# Mutating a nanobody against a Streptomyces carrier domain-containing protein

The target, a carrier domain-containing protein from Streptomyces: MNSRDDITAVVHDTLNEILKDAEFDPVSFTGAERITDIGFTSLLLARLIIQLEAALGADPFEERYVVSDIRTVDELIDAYRQTLQASAVG

The starting nanobody, numbered sequentially along its chain: QVQLVESGGGLVQAGGSLRLSCAVSGRTSSIFAVGWFRQAPGKEREFVATILWSFGGTLYADSVKGRFTISRDTAKNMVFLQMNSLKIEDTALYYCAVITGGDLEKLRQPEYYDYWGQGTQVTVSS

Here is the predicted structure of the unmutated complex.
Amino acid sequence: MNSRDDITAVVHDTLNEILKDAEFDPVSFTGAERITDIGFTSLLLARLIIQLEAALGADPFEERYVVSDIRTVDELIDAYRQTLQASAVG
Amino acid sequence: QVQLVESGGGLVQAGGSLRLSCAVSGRTSSIFAVGWFRQAPGKEREFVATILWSFGGTLYADSVKGRFTISRDTAKNMVFLQMNSLKIEDTALYYCAVITGGDLEKLRQPEYYDYWGQGTQVTVSS
């Protein structure tokens, strides 16, 4: 469940779920997209983080990362991946 | 301060096509999205389509989805609206507009757009 591909799919799907609620067409993300350029600021960013924590079972922003340091979709994916790997390996 | 100039309007027969252009200048680094709105005589300004400037994501009114395509060229600071399968109901003055605030829920509402062009007339005849 915790492969980078699995995490990528969850992150991309969650982004597209929120975009769909705003009536946007789904997007094929490359990972280089800046989260703020997509319109994920303030409340939408908080919603994204809450949904990802629920879906992935991890909270990278509790101790390991600062939200403002995460700029792109790939950086977000990697924050969750690193957090999940640290929890699993000890 | 962003300035917008529309072009490409004209008279076209129903079923025809037309391509509108919007030249954007000024402080373009502050642009979140560029949209097209239209206004027929005696009616309120109506959302047509918008494109997120840096991201490129697009949003369409249901009445134009499948017929109109919005696009942009960020190197040339241009936004385009390709209008296909035009109907008499598409007759209107078409405006491009810029929103600088990054809120996806406000993109359909003209009152949140900060800068507006003067418009280009599209007239669809039977």

Every structure and binding outcome here was computed rather than measured.

## L52E, G102A and L104A

We began with three binder mutations. L52 in CDR2 lay against target F24 and I38. In CDR3, G102 made a backbone hydrogen bond to target T41, and L104 touched A22, F24, G39 and L44.

With all three, binding would probably be severely compromised. No reliable pose emerged. Lost hydrophobic contact was a plausible cause, though no single mutation could be blamed.

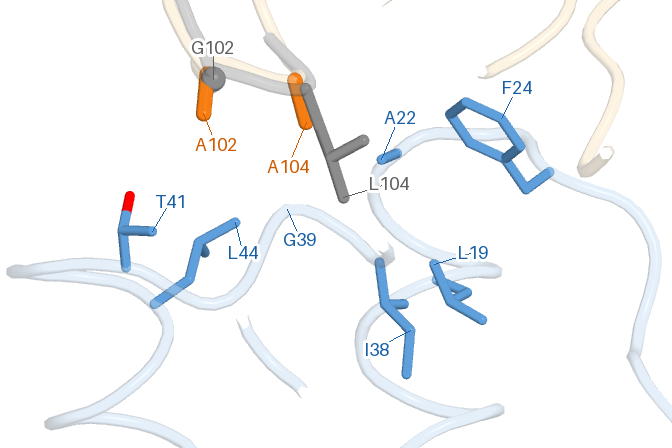
L104A and G102A are overlaid on the earlier pose near target F24, G39 and T41, with old side chains gray, new ones orange and target residues blue. Throughout, dashed lines are the polar contacts of just the one model drawn; the text follows the consensus of the predictions, so the two can differ.

## F32Y

Next, binder F32 in CDR1, which rested on target G39, became tyrosine.

The change was predicted to help binding and became the baseline. Y32 kept G39, added packing against I38 and hydrogen-bonded to its backbone. The new hydroxyl probably anchored the ring.

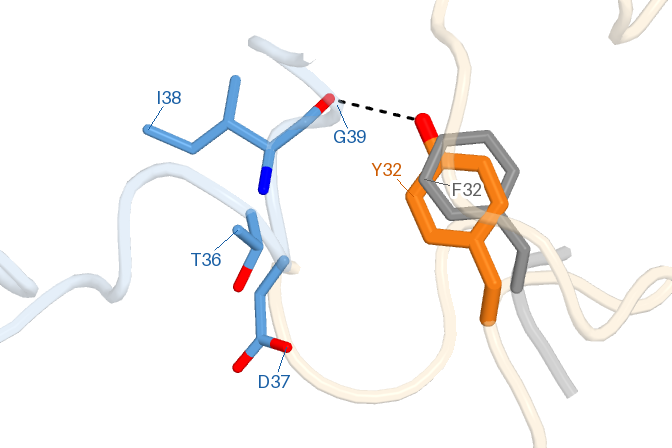
F32Y is shown beside target I38 and G39.

## Y32N, L104V and R108Y

This variant replaced binder Y32, with its bond to target I38, and L104, which touched L19, A22, F24, G39 and L44. It also replaced R108 in CDR3, the salt-bridge partner of target E23.

It was predicted to be a far weaker binder than the baseline, with no dependable pose. Shrinking two side chains while removing a charge may have cost too many anchors.

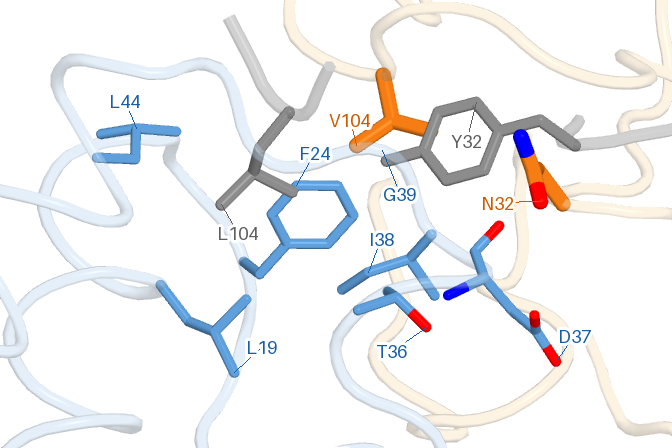
L104V and Y32N are shown with target F24, I38 and G39.

## G102Q

Here glutamine replaced binder G102, whose backbone bonded to target T41.

With this mutation, binding would probably be about the same, so the baseline stayed. Q102 kept that bond and reached target T36, but the extra contact apparently added little.

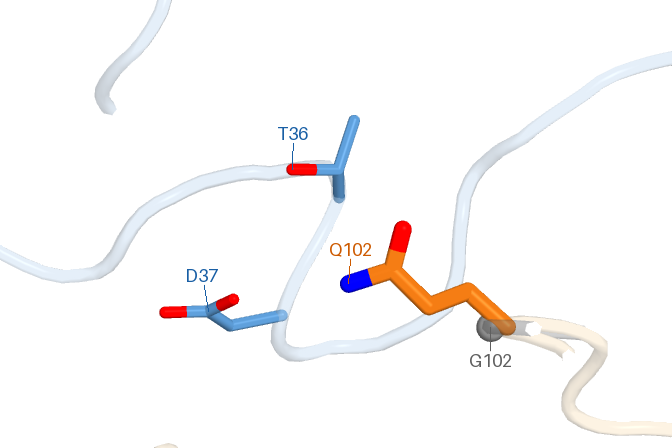
G102Q is shown near target T36 and D37.

## F55I

Binder F55 in CDR2, lying against target L19, V27, F29 and I38, became isoleucine.

The change was predicted to help binding, and it was carried forward. I55 touched only target E33 and I38, and some neighboring packing was lost. However, binder T58 gained backbone and side-chain hydrogen bonds to target D25. The smaller residue may have let CDR2 settle closer there.

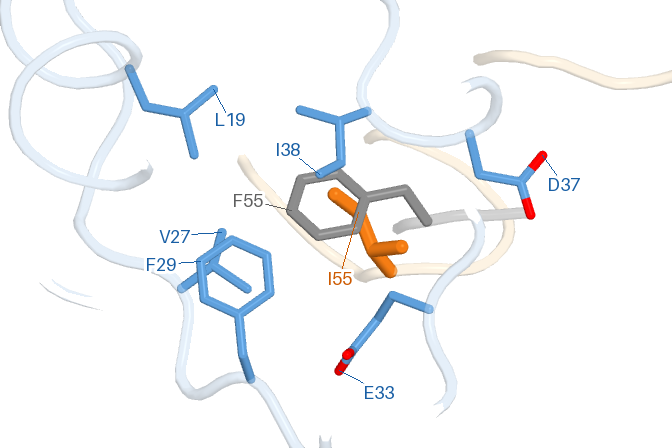
F55I is shown among target V27, F29, E33 and I38.

## G102Q with I55

In this baseline, binder G102 only grazed target G39, and it was again changed to glutamine.

This variant was predicted to be a stronger binder and became the baseline. Q102 met target T36 as before, but now also hydrogen-bonded to D37. That bond may explain why the same mutation fared differently in a new background.

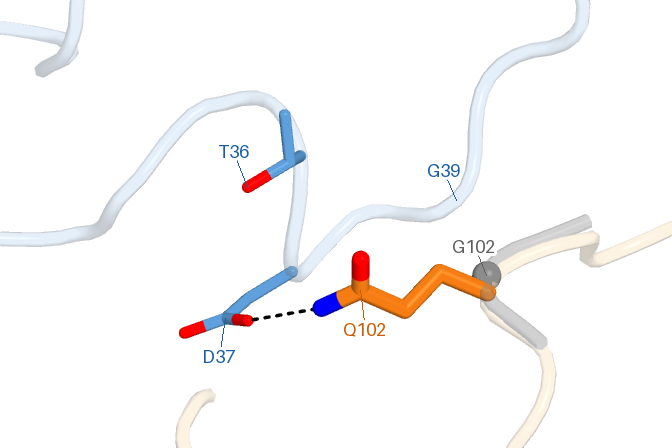
G102Q is shown with target T36, D37 and G39.

## T58V

Valine replaced binder T58 in CDR2, which held target D25 through both backbone and side chain.

If this swap were made, binding would probably be essentially untouched, and we kept threonine. V58 preserved the backbone bond and lay against D25, suggesting that the hydroxyl was dispensable.

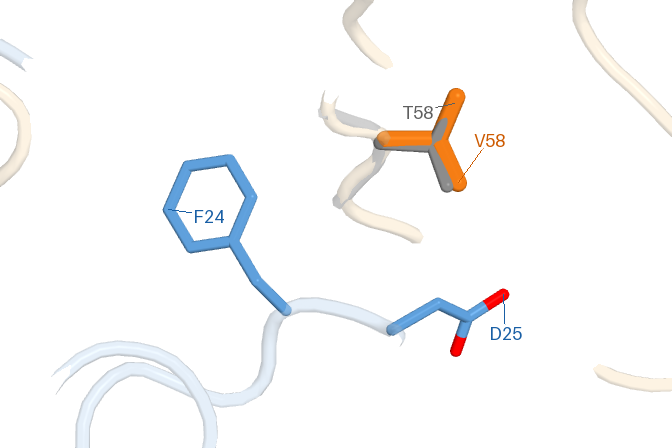
T58V is shown beside target F24 and D25.

## Q102I

Binder Q102, touching target T36 and bonded to D37, became isoleucine.

The change was predicted to hurt binding and was dropped. I102 only brushed target T36, D37 and G39. This spot seemed to suit a long side chain with a hydrogen-bond donor.

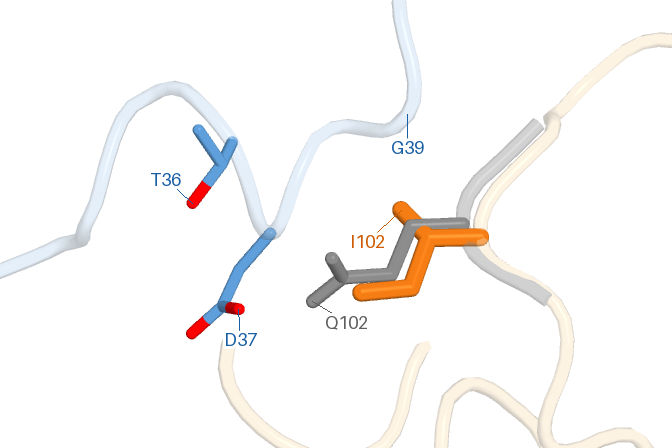
Q102I is shown near target T36, D37 and G39.

## Y32F

Binder Y32, which covered target D37, I38 and G39 and bonded to the I38 backbone, reverted to phenylalanine.

The variant was predicted to be a much weaker binder, so tyrosine stayed. F32 still touched I38 and G39, but lost the hydrogen bond and the D37 contact. Since only a hydroxyl had gone, that bond was probably a key anchor.

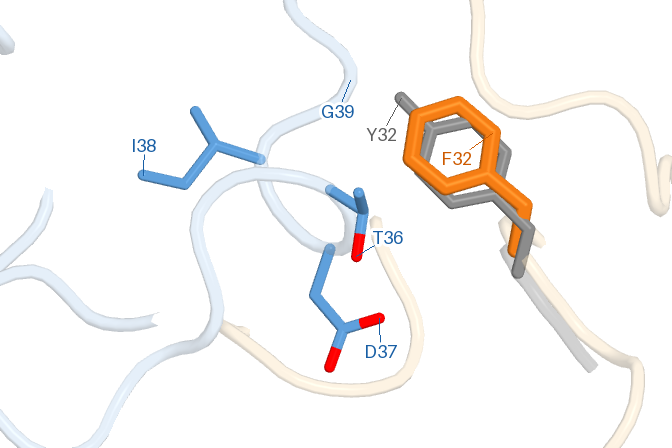
Y32F is shown against target D37, I38 and G39.

## L52K, L59S and D103N

In the binder's CDR2, L52 touched target F24, and L59 touched E23 and F24. In CDR3, D103 skimmed target G39 and T41.

With all three replaced, binding would probably be badly compromised, and the baseline stood. No trustworthy pose was found. As with L52E, a charge beside the F24 ring was a suspect, but neither mutation was tested alone.

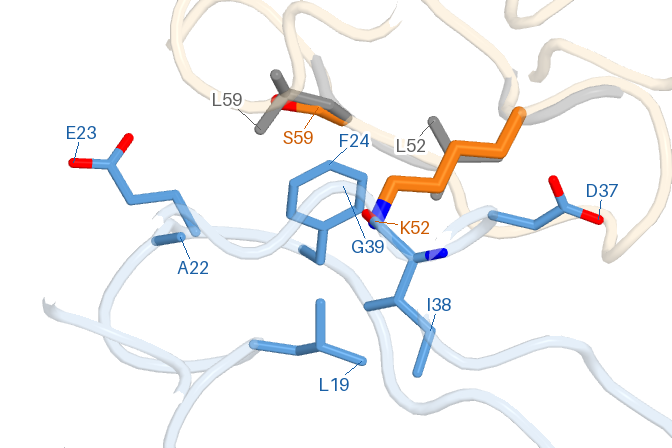
L52K and L59S are overlaid on the earlier pose near target E23 and F24.

## S54Y, L59G and L104I

Binder S54 in CDR2 hydrogen-bonded to target D37, while L59 lay on E23 and F24. Binder L104 touched target F24, G39, F40 and L44, with a backbone bond to G39.

Together, the changes were predicted to help binding, giving a new baseline. Y54 packed against D37, G59 made little contact, and I104 exchanged L44 for A22 while keeping its backbone bond. Binder T50 reached target F24, I55 reached V27 and D37, and binder D62 no longer sat near the like-charged E23. Repacking and reduced repulsion may both have helped, but no mutation could be credited individually.

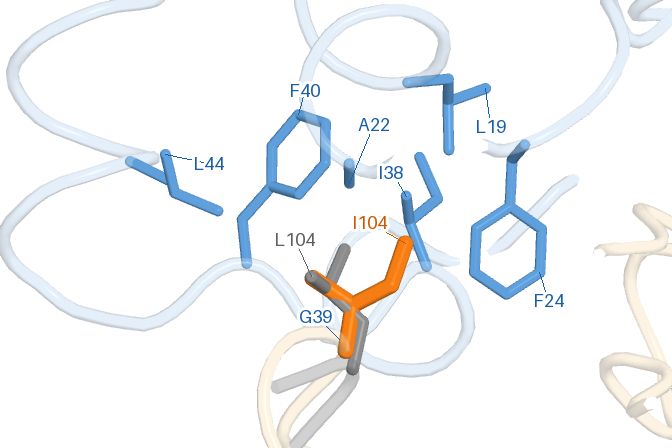
L104I is shown among target A22, F24, G39, F40 and L44.

## G57A

Binder G57 in CDR2, just within reach of target F24 and V27, became alanine.

The variant was predicted to be about as effective a binder and was not kept. A57 met F24, and binder L52 regained target I38. The contacts did not explain the lack of improvement.

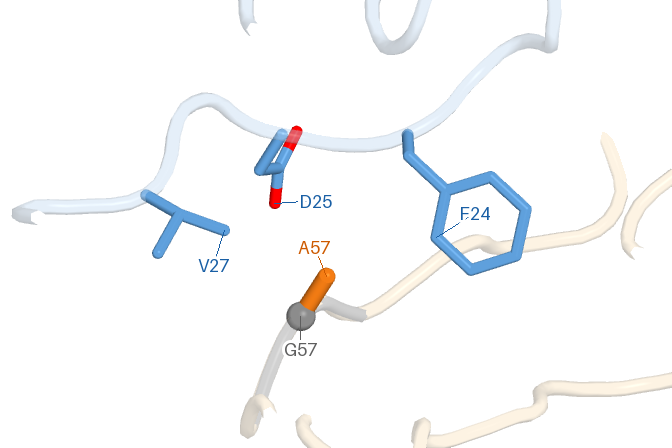
G57A is shown near target F24, D25 and V27.

## Y32V, Q102A and E105D

This variant changed binder Y32, bonded to target I38, and Q102, bonded to T36 and D37. It also changed E105 in CDR3, which leaned on target L44.

With these mutations, binding would probably be greatly compromised, so none was retained. All three shorter side chains scarcely reached the target. Binder D103 gained bonds to target T41, apparently too little to replace the lost anchors.

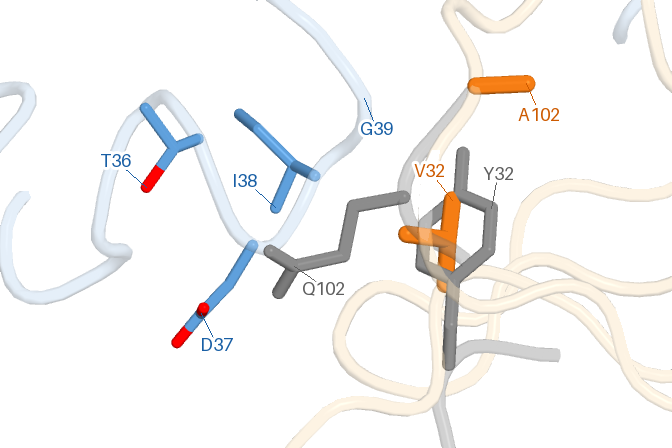
Y32V and Q102A are shown with target T36, D37, I38 and G39.

## G59M, D103M and R108V

Binder G59 grazed target E23 and F24, D103 rested on T41, and R108 held E23 through packing, a salt bridge and a bond to its backbone.

The combined change was predicted to hurt binding and was set aside. M59 packed against E23 and F24, but M103 only brushed G39 and V108 had no stable contact. Binder Q102 also lost its D37 bond. Those polar losses may have outweighed the added packing.

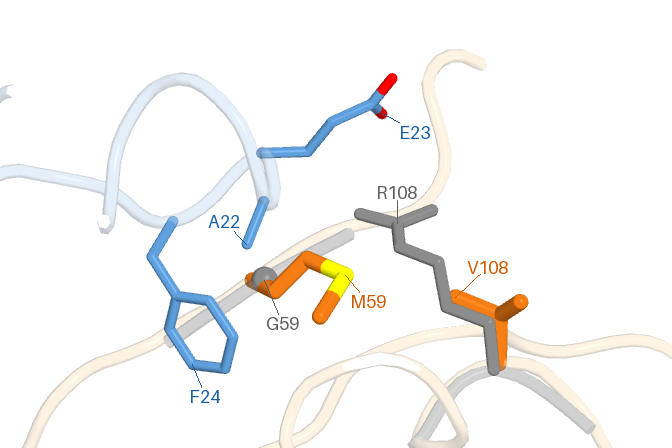
G59M and R108V are shown near target E23 and F24.

## Y54H

Histidine replaced binder Y54, which lay against target D37.

The variant was predicted to bind about equally well, and tyrosine remained. H54 made the same contact, suggesting that either ring could serve.

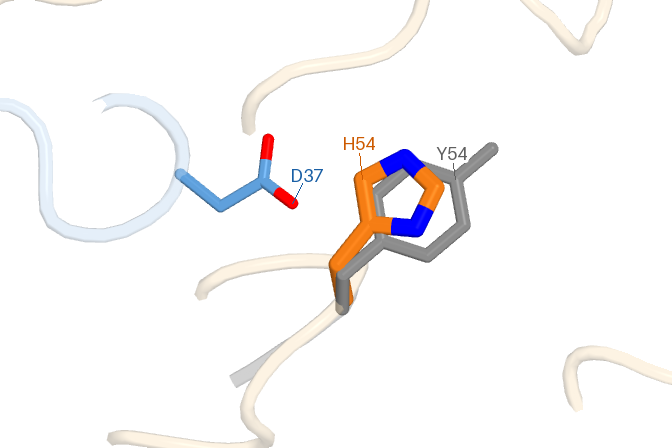
Y54H is shown beside target D37.

## L107D

Binder L107 in CDR3, resting on target F24, became aspartate.

If this mutation were made, binding would probably be heavily compromised, so leucine stayed. D107 still touched F24, but binder I55 lost target V27 and Q102 lost its D37 bond. A carboxylate probably suited this aromatic surface poorly.

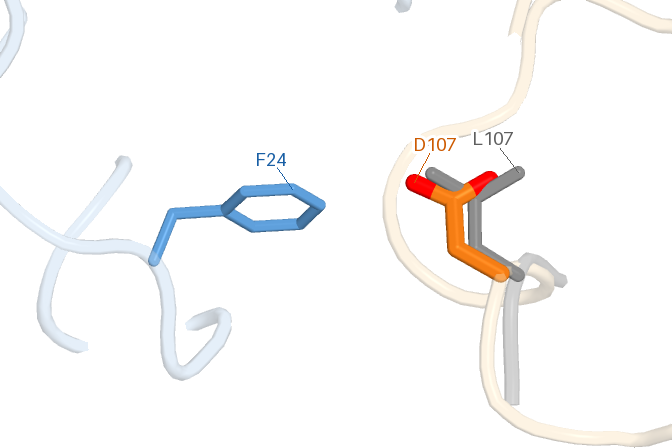
L107D is shown against target F24.

## L107W

The same binder leucine on target F24 then became tryptophan.

The change was predicted to hurt binding greatly and was discarded. W107 touched target E23 and F24 and bonded to the A22 backbone. Yet binder T50, I55 and Q102 lost their packing on target F24, V27 and T36, respectively. The bulky ring may have displaced the binder, so size seemed to matter alongside hydrophobicity.

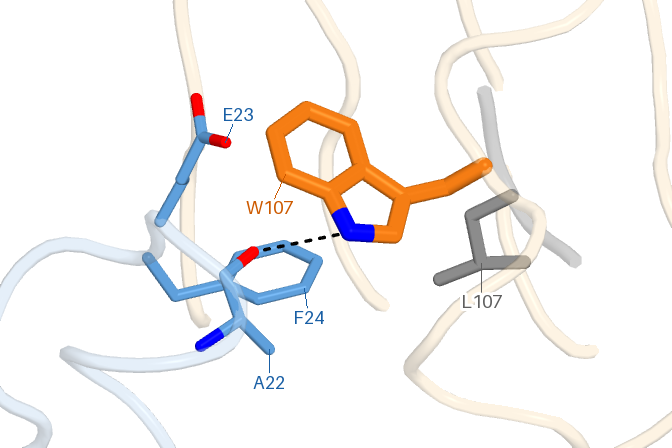
L107W is shown with target A22, E23 and F24.

## The resulting design

The best design carried F32Y, S54Y, F55I, L59G, G102Q and L104I. It had a confidently modeled interface and was predicted to bind far better than the starting nanobody.

Its sequence: QVQLVESGGGLVQAGGSLRLSCAVSGRTSSIYAVGWFRQAPGKEREFVATILWYIGGTGYADSVKGRFTISRDTAKNMVFLQMNSLKIEDTALYYCAVITGQDIEKLRQPEYYDYWGQGTQVTVSS

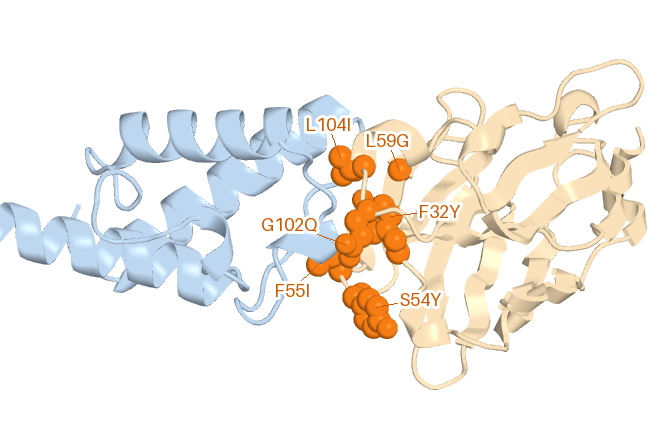
The final complex is shown with the target pale blue, the binder pale orange and side chains that differ from the start as orange spheres.

## What this target wants

The predictions favored surrounding target F24 with moderately sized, uncharged side chains: binder T50, L52, I104 and L107. Along target T36 to G39, they favored hydrogen bonds, with tyrosine at binder 32 reaching the I38 backbone and glutamine at 102 reaching T36 and D37. Isoleucine was preferred to phenylalanine at binder 55.

The best model also paired binder R108 with target E23, and the backbone of binder 58 with target D25. There was latitude for threonine or valine at 58, tyrosine or histidine at 54, and glycine or alanine at 57.

The predictions argued against removing the Y32 hydroxyl, putting isoleucine at 102, or placing aspartate or tryptophan at 107. More tentatively, because these mutations came only in combinations, they disfavored charging 52, shrinking 104 or giving up R108.